# Fitting a minibinder to Peptidase T

This site on Staphylococcus Peptidase T poses a double chemical problem: a strand whose backbone needs hydrogen-bond partners lies beside nonpolar side chains that need shelter from water. A 72-residue minibinder meets it with a strand, a helix and neighbouring loops. Every structure and binding outcome here is predicted by computation, and none is measured.

Target sequence, possibly one domain of the protein: MKKDIIDRLTKYVIIDTQSDPESNTTPSTEKQWNLLNLLQQELTDLGLETELDDNGYLFATLASNVEADLPTVSFLAHVDTSPDFNATNVNPQIIENYDGNTIKLGDTTRELSQDVFPGLKQVEGHTLMITDGTSLLGADDKAGVVEIMEAVKYLTEHPEIKHGDIRIAFTPDEEIGKGTSRI

Starting binder: MRRDDPLDEVPIIDDIRFILRTAERSGNRLTIRRFYAKDIEDFFRKLREILEEAVRRGVKEVIIILEPVRFR

Backbone model:
């Protein structure tokens, strides 16, 4: 499970999906289709029904495995990354068993310290994925995309876990304020 | 990286009661914007509790918007 999450997050963050507020198209960049098409294929391979519409909204359904009329659960995440920082040549760095010390990002002058980011204290002893300091990592919201994909994969592998209908929506252009405008 | 917020507080929202208290209801829909889970078992335990509450409230759909995972 941990290795599967790391592998999946690595696969998604290296795909450039940067949005563009100056664009008049939806998705605002053609790049976003690269991750959306990959996700559609992966969801189809897991046996979900999918629809990727002309505006880059990817919907998927995992059918209920019970007769009871349970509430539908819908998971939402966006595929784009912020237009405000470099999104090309993403090179994730893995830190296993984070010891609490300041992390230097590659050979840059950039650092992640608990003085600036107190939340790092809460992840001591955990495995972190971070940038090399030359790009945005894209964990917002590719980490959410990974969580949804791994959760759905887990459900397909464990049919003893009973659930109602599960729906997924992967959306473009959230970082420029358009993410749910067409749902 | 957001450097203009010295707290940069992405709170650890681990308490299911907080998740349910901050959930927004509109008709037959319950929307949750602050969902966090530390691992897959915690994910499904929290999801089950959310679904049980949705049934008790007569809700037909639960929308979960995934927050970015902070330093997991």
């Amino acid at each position: 499970m941990k290795k599967d999450i790391i592998d999946r997050l690595t696969k998604y963050v290296i795909i450039d999906t940067q949005s563009d507020p100056e664009s008049n198209t939806t998705p605002s960049t053609e790049k976003q289709w690269n991750l959306l098409n990959l996700l559609q294929q992966e969801l189809t391979d897991l046996g979900l029904e999918t629809e990727l519409d002309d505006n880059g909204y990817l919907f998927a359904t995992l059918a209920s495995n019970v007769e009871a009329d349970l509430p539908t659960v819908s998971f939402l995440a966006h595929v784009d990354t912020s237009p405000d920082f470099n999104a090309t040549n993403v090179n994730p760095q893995i830190i296993e068993n984070y010891d609490g010390n300041t992390i230097k990002l590659g050979d840059t002058t950039r650092e992640l310290s608990q003085d600036v980011f107190p939340g790092l204290k809460q992840v001591e002893g955990h495995t972190l994925m971070i940038t090399d300091g030359t790009s945005l990592l894209g964990a917002d919201d590719k980490a959410g995309v990974v969580e949804i994909m791994e959760a759905v994969k887990y459900l397909t592998e464990h049919p003893e876990i009973k659930h109602g209908d599960i729906r997924i929506a992967f959306t473009p252009d959230e970082e420029i304020g358009k993410g749910t405008s067409r749902i | 990286m957001r450097r203009d917020d010295p707290l940069d507080e992405v709170p650890i929202i681990d308490d299911i009661r907080f998740i349910l208290r901050t959930a927004e209801r509109s008709g037959n829909r319950l929307t949750i914007r602050r969902f966090y889970a530390k691992d897959i078992e915690d994910f499904f335990r929290k999801l089950r509790e959310i679904l049980e509450e949705a049934v008790r409230r007569g809700v037909k759909e639960v929308i979960i918007i995934l927050e970015p995972v902070r330093f997991r």

Mutations always refer to the binder. Each mutant is compared with the working design, the best so far.

## The helix face

Q: Binder Ala37 grazes target Glu147, while binder Phe44 rests against target Ala151, Tyr154 and Leu155. What do A37L and F44D do?

A: The modelled interaction holds about steady, and neither is kept. Leu37 leans on Glu147, while Asp44 trades the ring's partners for target Ile161. The binder resettles with its Phe43 against Leu155, which may help offset placing a charge in a nonpolar patch.

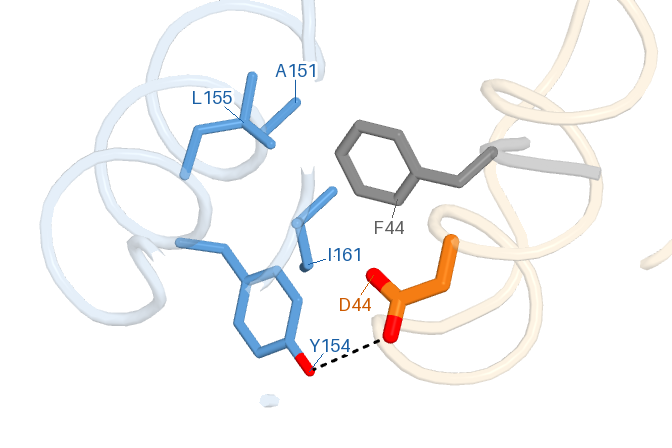
F44D, old side chain gray and new orange, with target Ala151, Tyr154, Leu155 and Ile161 in blue. Only one of the repeated predictions is pictured each time, with dashes for its possible hydrogen bonds; the description keeps to bonds found in a majority of the models.

Q: What if F44I replaces that same ring, while R2S removes an arginine that brushes target Phe117?

A: The modelled interaction gets stronger, making this the working design. Ser2 has no lasting partner, and Ile44 touches target Tyr154, Leu155 and Ile161. A compact, branched hydrocarbon plausibly fits well here, though either mutation could be responsible.

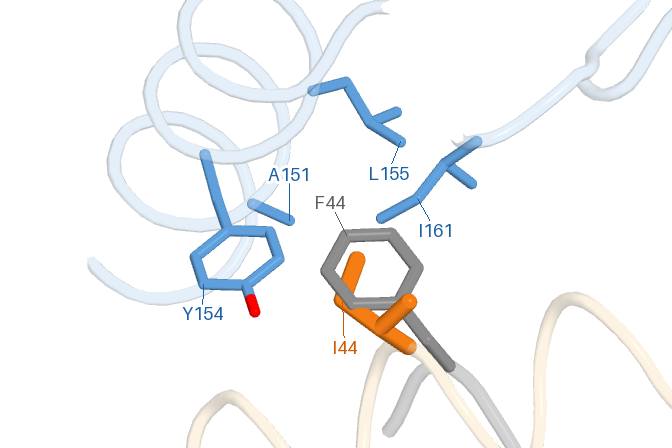
F44I with target Ala151, Tyr154, Leu155 and Ile161.

## The strand and the helix beside it

Q: Binder Asp5 has no stable partner, and binder Glu61, on the strand, skims target Pro71, Thr72 and Ser74. How do D5S and E61Y fare?

A: The modelled interaction gets much weaker. Ser5 stays free and Tyr61 lies against Thr72, but the binder moves and its Leu66 loses target Phe75. The ring may suit these small polar neighbours poorly.

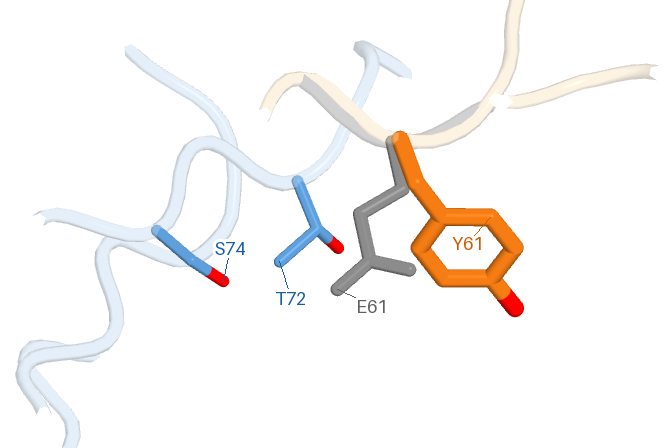
E61Y with target Thr72 and Ser74.

Q: Binder Pro6 is unengaged, while binder Ile40, on the helix, meets target Met1, Glu150, Ala151 and Tyr154. What follows from P6I and I40F?

A: A weaker modelled interaction. Ile6 reaches target Leu9 and Ala139, and Phe40 adds target Ile5, yet binder Ile44 loses target Leu155 and Ile161. Extra bulk may lever the next helical turn away.

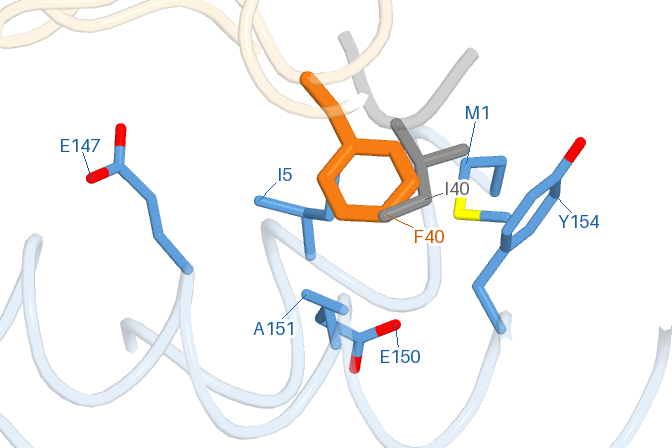
I40F with target Met1, Ile5, Glu150, Ala151 and Tyr154.

## The loop beyond the strand

Q: Binder Leu66 touches target Phe75, Gly144 and Ile148, with a backbone hydrogen bond to target Leu76. Binder Ile13 and Tyr36 lack regular contacts. What about I13L, Y36Q and L66M?

A: The modelled interaction strengthens, and all three carry forward. Leu13 and Gln36 remain free, while Met66 keeps the leucine's contacts and adds target Glu147. Methionine's flexible length may suit this helix surface, although its effect is not isolated.

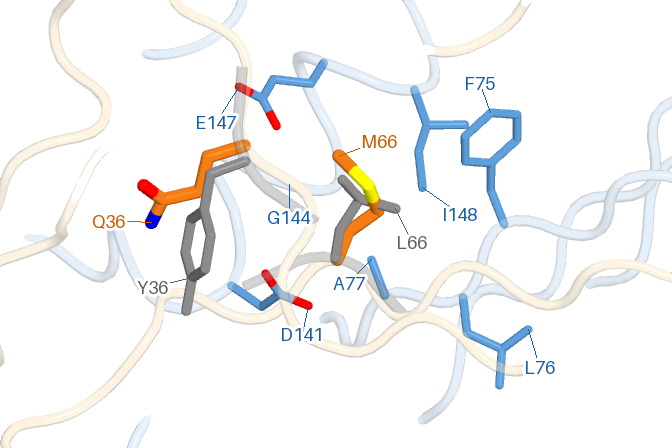
L66M and Y36Q with target Phe75, Leu76, Gly144, Glu147 and Ile148.

Q: Neither Leu13 nor Phe71 of the working design consistently touches the target. What comes of L13S and F71L?

A: Both enter the working design, as the modelled interaction gets stronger. Ser13 stays unengaged, and in an adjusted pose Leu71 meets target Gly119 and Leu120. Leucine may nestle where the ring cannot, and serine may better suit an exposed loop.

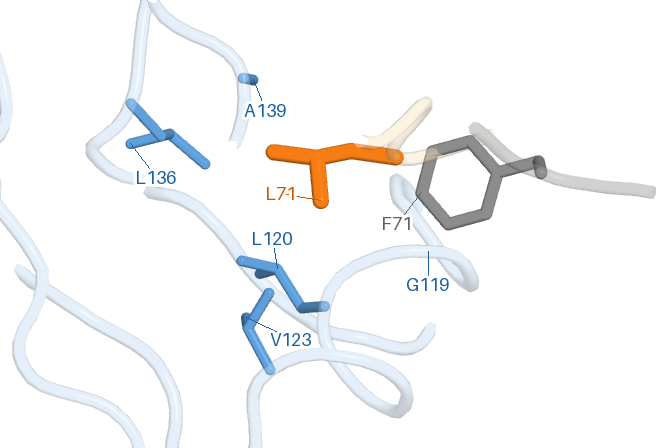
F71L, old binder overlaid on the new pose, with target Gly119, Leu120 and Val123.

## The flanking loops

Q: Binder Arg3 and Pro11 have no regular target partners. How does a mutant with R3Y and P11V behave?

A: Its modelled interaction is far weaker. Tyr3 finds nothing, Val11 only skims target Val123, Ala143 and Glu147, and binder Leu47 loses target Phe75. Proline restricts the backbone, so replacing it may unsettle the loop.

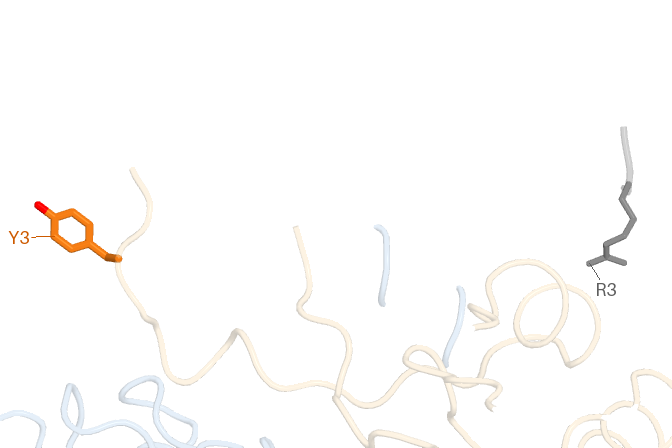
R3Y, old binder overlaid on the new pose, with no target residue near enough to draw.

Q: Binder Lys38 lies against target His126, while binder Arg3 and Glu9 are free. What do R3Y, E9L and K38F bring?

A: The modelled interaction weakens. On the target, Tyr3 gains Val116 and Phe117, Leu9 gains Leu128, and Phe38 retains His126. However, binder Pro68 leaves target Ala139 and Asp141, suggesting that the new nonpolar contacts draw the binder out of position.

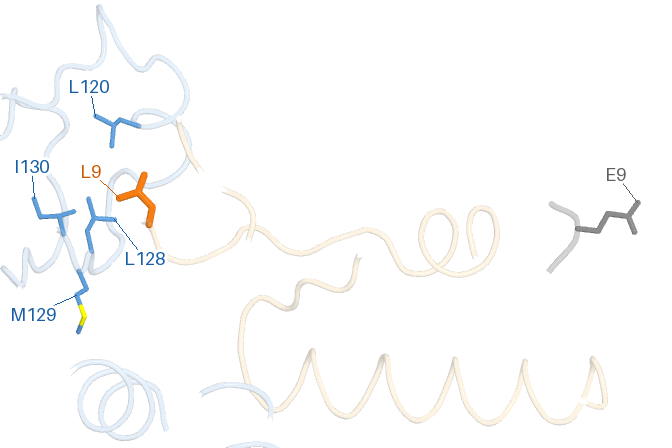
E9L, old binder overlaid on the new pose, with target Leu120, Leu128, Met129 and Ile130.

Q: Suppose P68L replaces that proline beside target Ala139 and Asp141, while E9L and S13L alter unengaged positions?

A: The result is a weaker modelled interaction. Leu68 touches target Asp140 instead, the other new leucines find no partners, and some helix and strand contacts slip. A compact proline may fit this acidic target loop better.

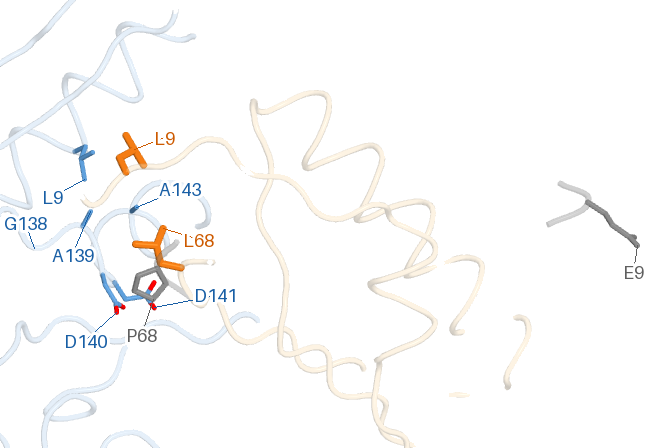
P68L and E9L with target Ala139, Asp140 and Asp141.

## Around the start of the target strand

Q: Binder Leu51, on the helix, rests on target Pro71, and binder Lys38 on target His126. What happens with K38F and L51V?

A: The modelled interaction hardly changes, so the working design stands. Phe38 only brushes His126, and Val51 lightly meets target Pro71 and Val73. Contacts regained elsewhere with target Phe75 and Leu76 may compensate.

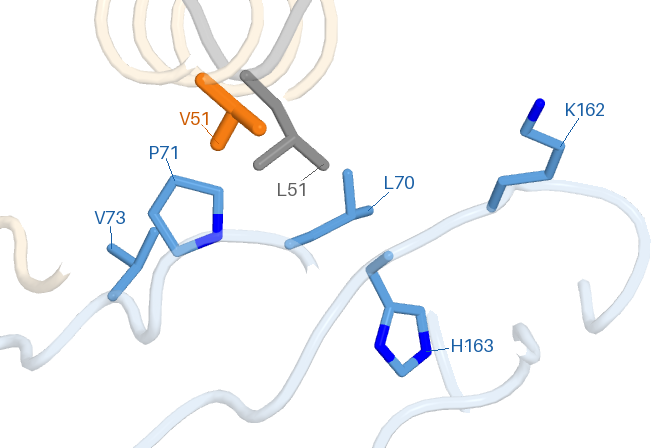
L51V with target Pro71 and Val73.

Q: Binder Val62 touches target Val73 and pairs its backbone with target Thr72 and Ser74. How does V62I fare alongside R3Y and D8G, both at free loop positions?

A: The modelled interaction stays about level, and none is retained. Tyr3 and Gly8 remain free, while Ile62 adds target Pro71. Both valine and isoleucine suit strands, which probably explains why the backbone pairing survives.

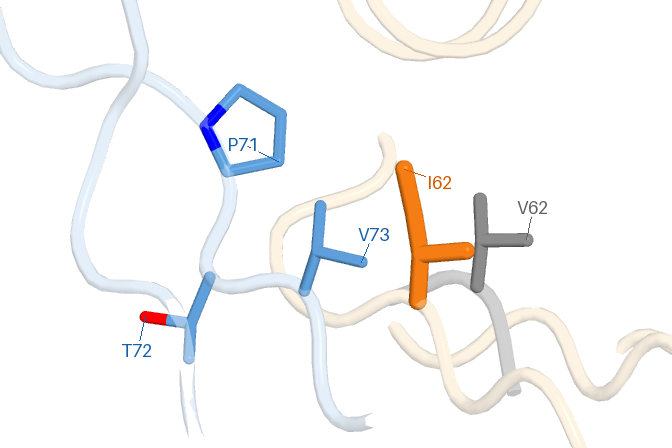
V62I with target Pro71, Thr72 and Val73.

Q: Target Pro71 contacts binder Leu51 and, faintly, binder Val59, while target His126 contacts binder Lys38. What do K38T, L51F and V59K yield?

A: A much weaker modelled interaction. Phe51 spreads across target Pro71, Val73, His163, Gly164 and Ile166, Thr38 loses His126, and Lys59 still grazes Pro71. The ring may wedge the helix aside, since binder Phe43 loses target Glu147, but any of the three could contribute.

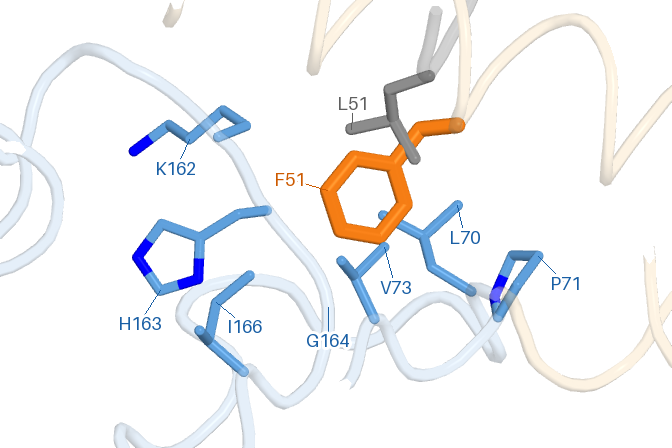
L51F with target Pro71, Val73, His163, Gly164 and Ile166.

Q: Binder Val55, a helical turn further on, also covers target Pro71. What if V55K accompanies P11V at the unengaged proline?

A: The modelled interaction weakens sharply. Lys55 touches target Leu70 and Pro71, and Val11 skims target Ala139, Ala143 and Glu147. Binder Leu47 and Val62 lose target Phe75 and Val73, respectively. Charge against a nonpolar patch, a loosened loop, or both could be responsible.

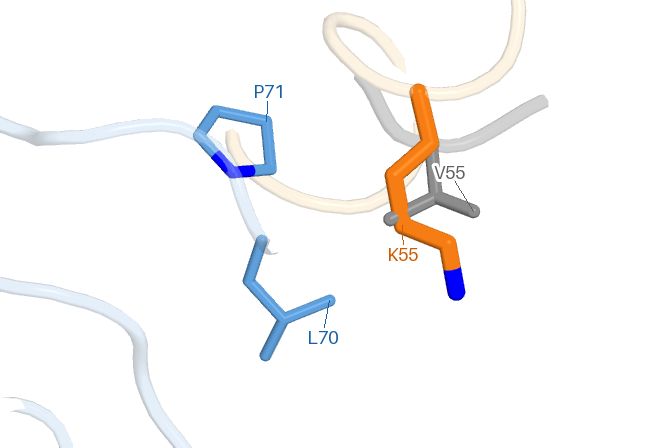
V55K with target Leu70 and Pro71.

## Along the strand and out to the rim

Q: Binder Val69, in a loop, leans on target Gln122. How does V69L fare when paired with P11V at that same free proline?

A: The modelled interaction gets far weaker. Leu69 loses Gln122, Val11 makes only glancing contacts, and binder Pro68 leaves its partners. P11V now recurs in three large losses, which casts suspicion on it, although it is never tested alone.

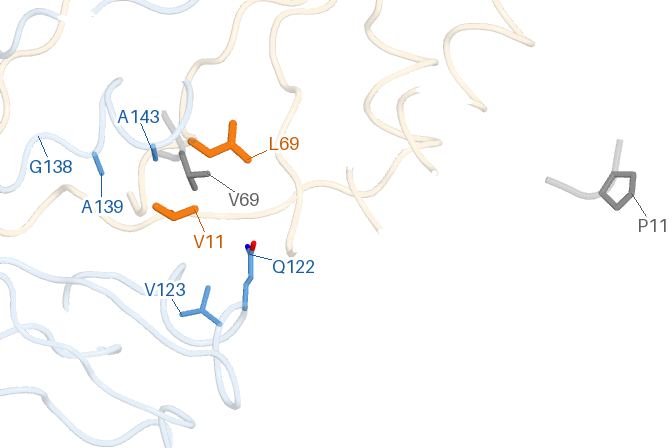
V69L and P11V with target Gln122, Val123, Ala139 and Ala143.

Q: On the binder strand, Ile65 covers target Leu76, and Ile63 grazes target Ser74 and Leu76. What do I63Y and I65A do with K38E, which reverses the charge beside target His126?

A: They leave the modelled interaction much weaker. Tyr63 settles against Leu76, but Ala65 scarcely reaches it and Glu38 loses His126. Tyrosine may be unable to replace the nonpolar cover that alanine gives up.

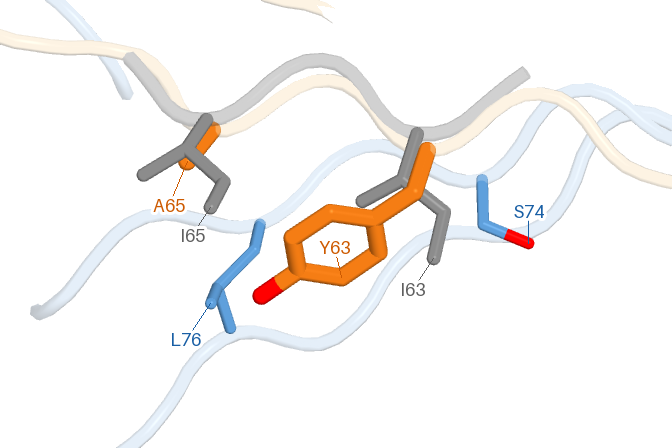
I63Y and I65A with target Ser74 and Leu76.

Q: What about just R3Y and K38F, replacing the free arginine and the lysine against target His126?

A: The modelled interaction is essentially unchanged, and neither is adopted. Neither ring holds a target contact, so touching His126 seems dispensable. This also points to E9L, at least in their company, as the cause of the earlier weakening with this pair.

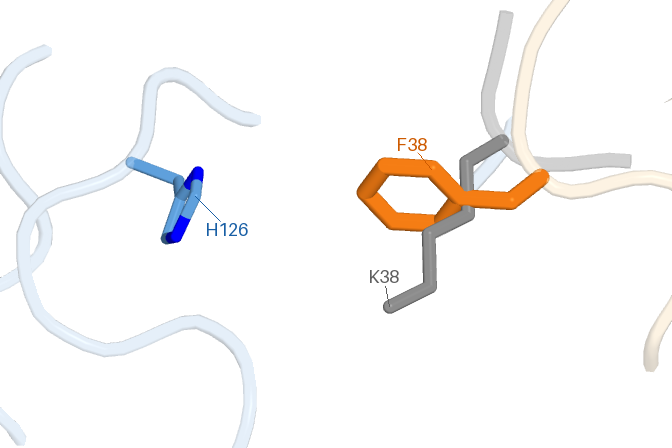
K38F with target His126.

Q: Binder Ser13 is unengaged, and binder Leu71 sits against target Gly119 and Leu120. What results from S13L and L71R?

A: The modelled interaction gets weaker. Leu13 touches target Gln122 and hydrogen-bonds to it through its backbone, while Arg71 moves to target Phe117. Arginine probably suits the leucine's niche poorly, though position 13 may matter too.

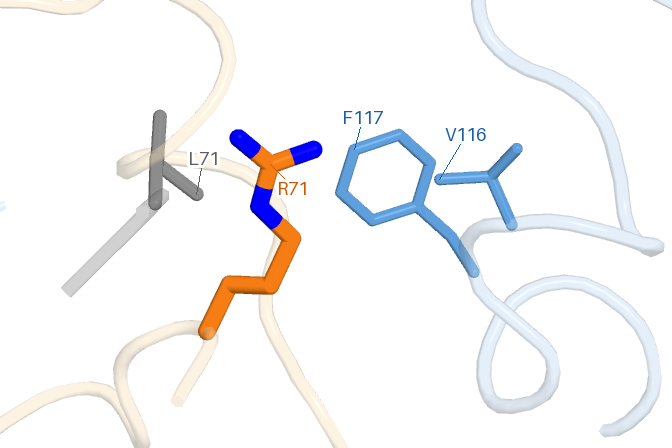
L71R, old binder overlaid on the new pose, with target Val116 and Phe117.

## The whole interface

The best design combines R2S, I13S, Y36Q, F44I, L66M and F71L, and its modelled interaction is far stronger than the starting binder's.

Final binder: MSRDDPLDEVPISDDIRFILRTAERSGNRLTIRRFQAKDIEDFIRKLREILEEAVRRGVKEVIIIMEPVRLR

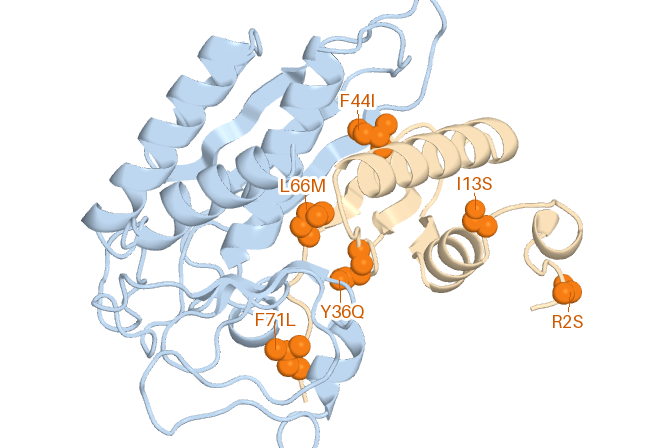
The final complex, target pale blue and binder pale orange, with side chains that differ from the start as orange spheres.

The predictions favor backbone pairing of binder positions 60, 62, 64 and 66 with target Thr72, Ser74 and Leu76, with valine or isoleucine at 62 and Ile65 covering Leu76. Alongside, they favor a nonpolar helix face: binder Ile40 and Ile44 against target Tyr154, binder Phe43 and Leu47 over target Phe75, and modest aliphatic residues at 51 and 55 against target Pro71. In the binder's following loop, they favor flexible Met66, compact Pro68 and Val69, and aliphatic Leu71.

Because mutations come in groups, the cautions are tentative. The predictions favor keeping binder Glu9 and Pro11, and avoiding aromatic rings at 40, 51 and 61 and positive charge at 55 and 71. Added contacts tend to be a poor trade when they disturb the fit of the strand, the helix or the loop beyond.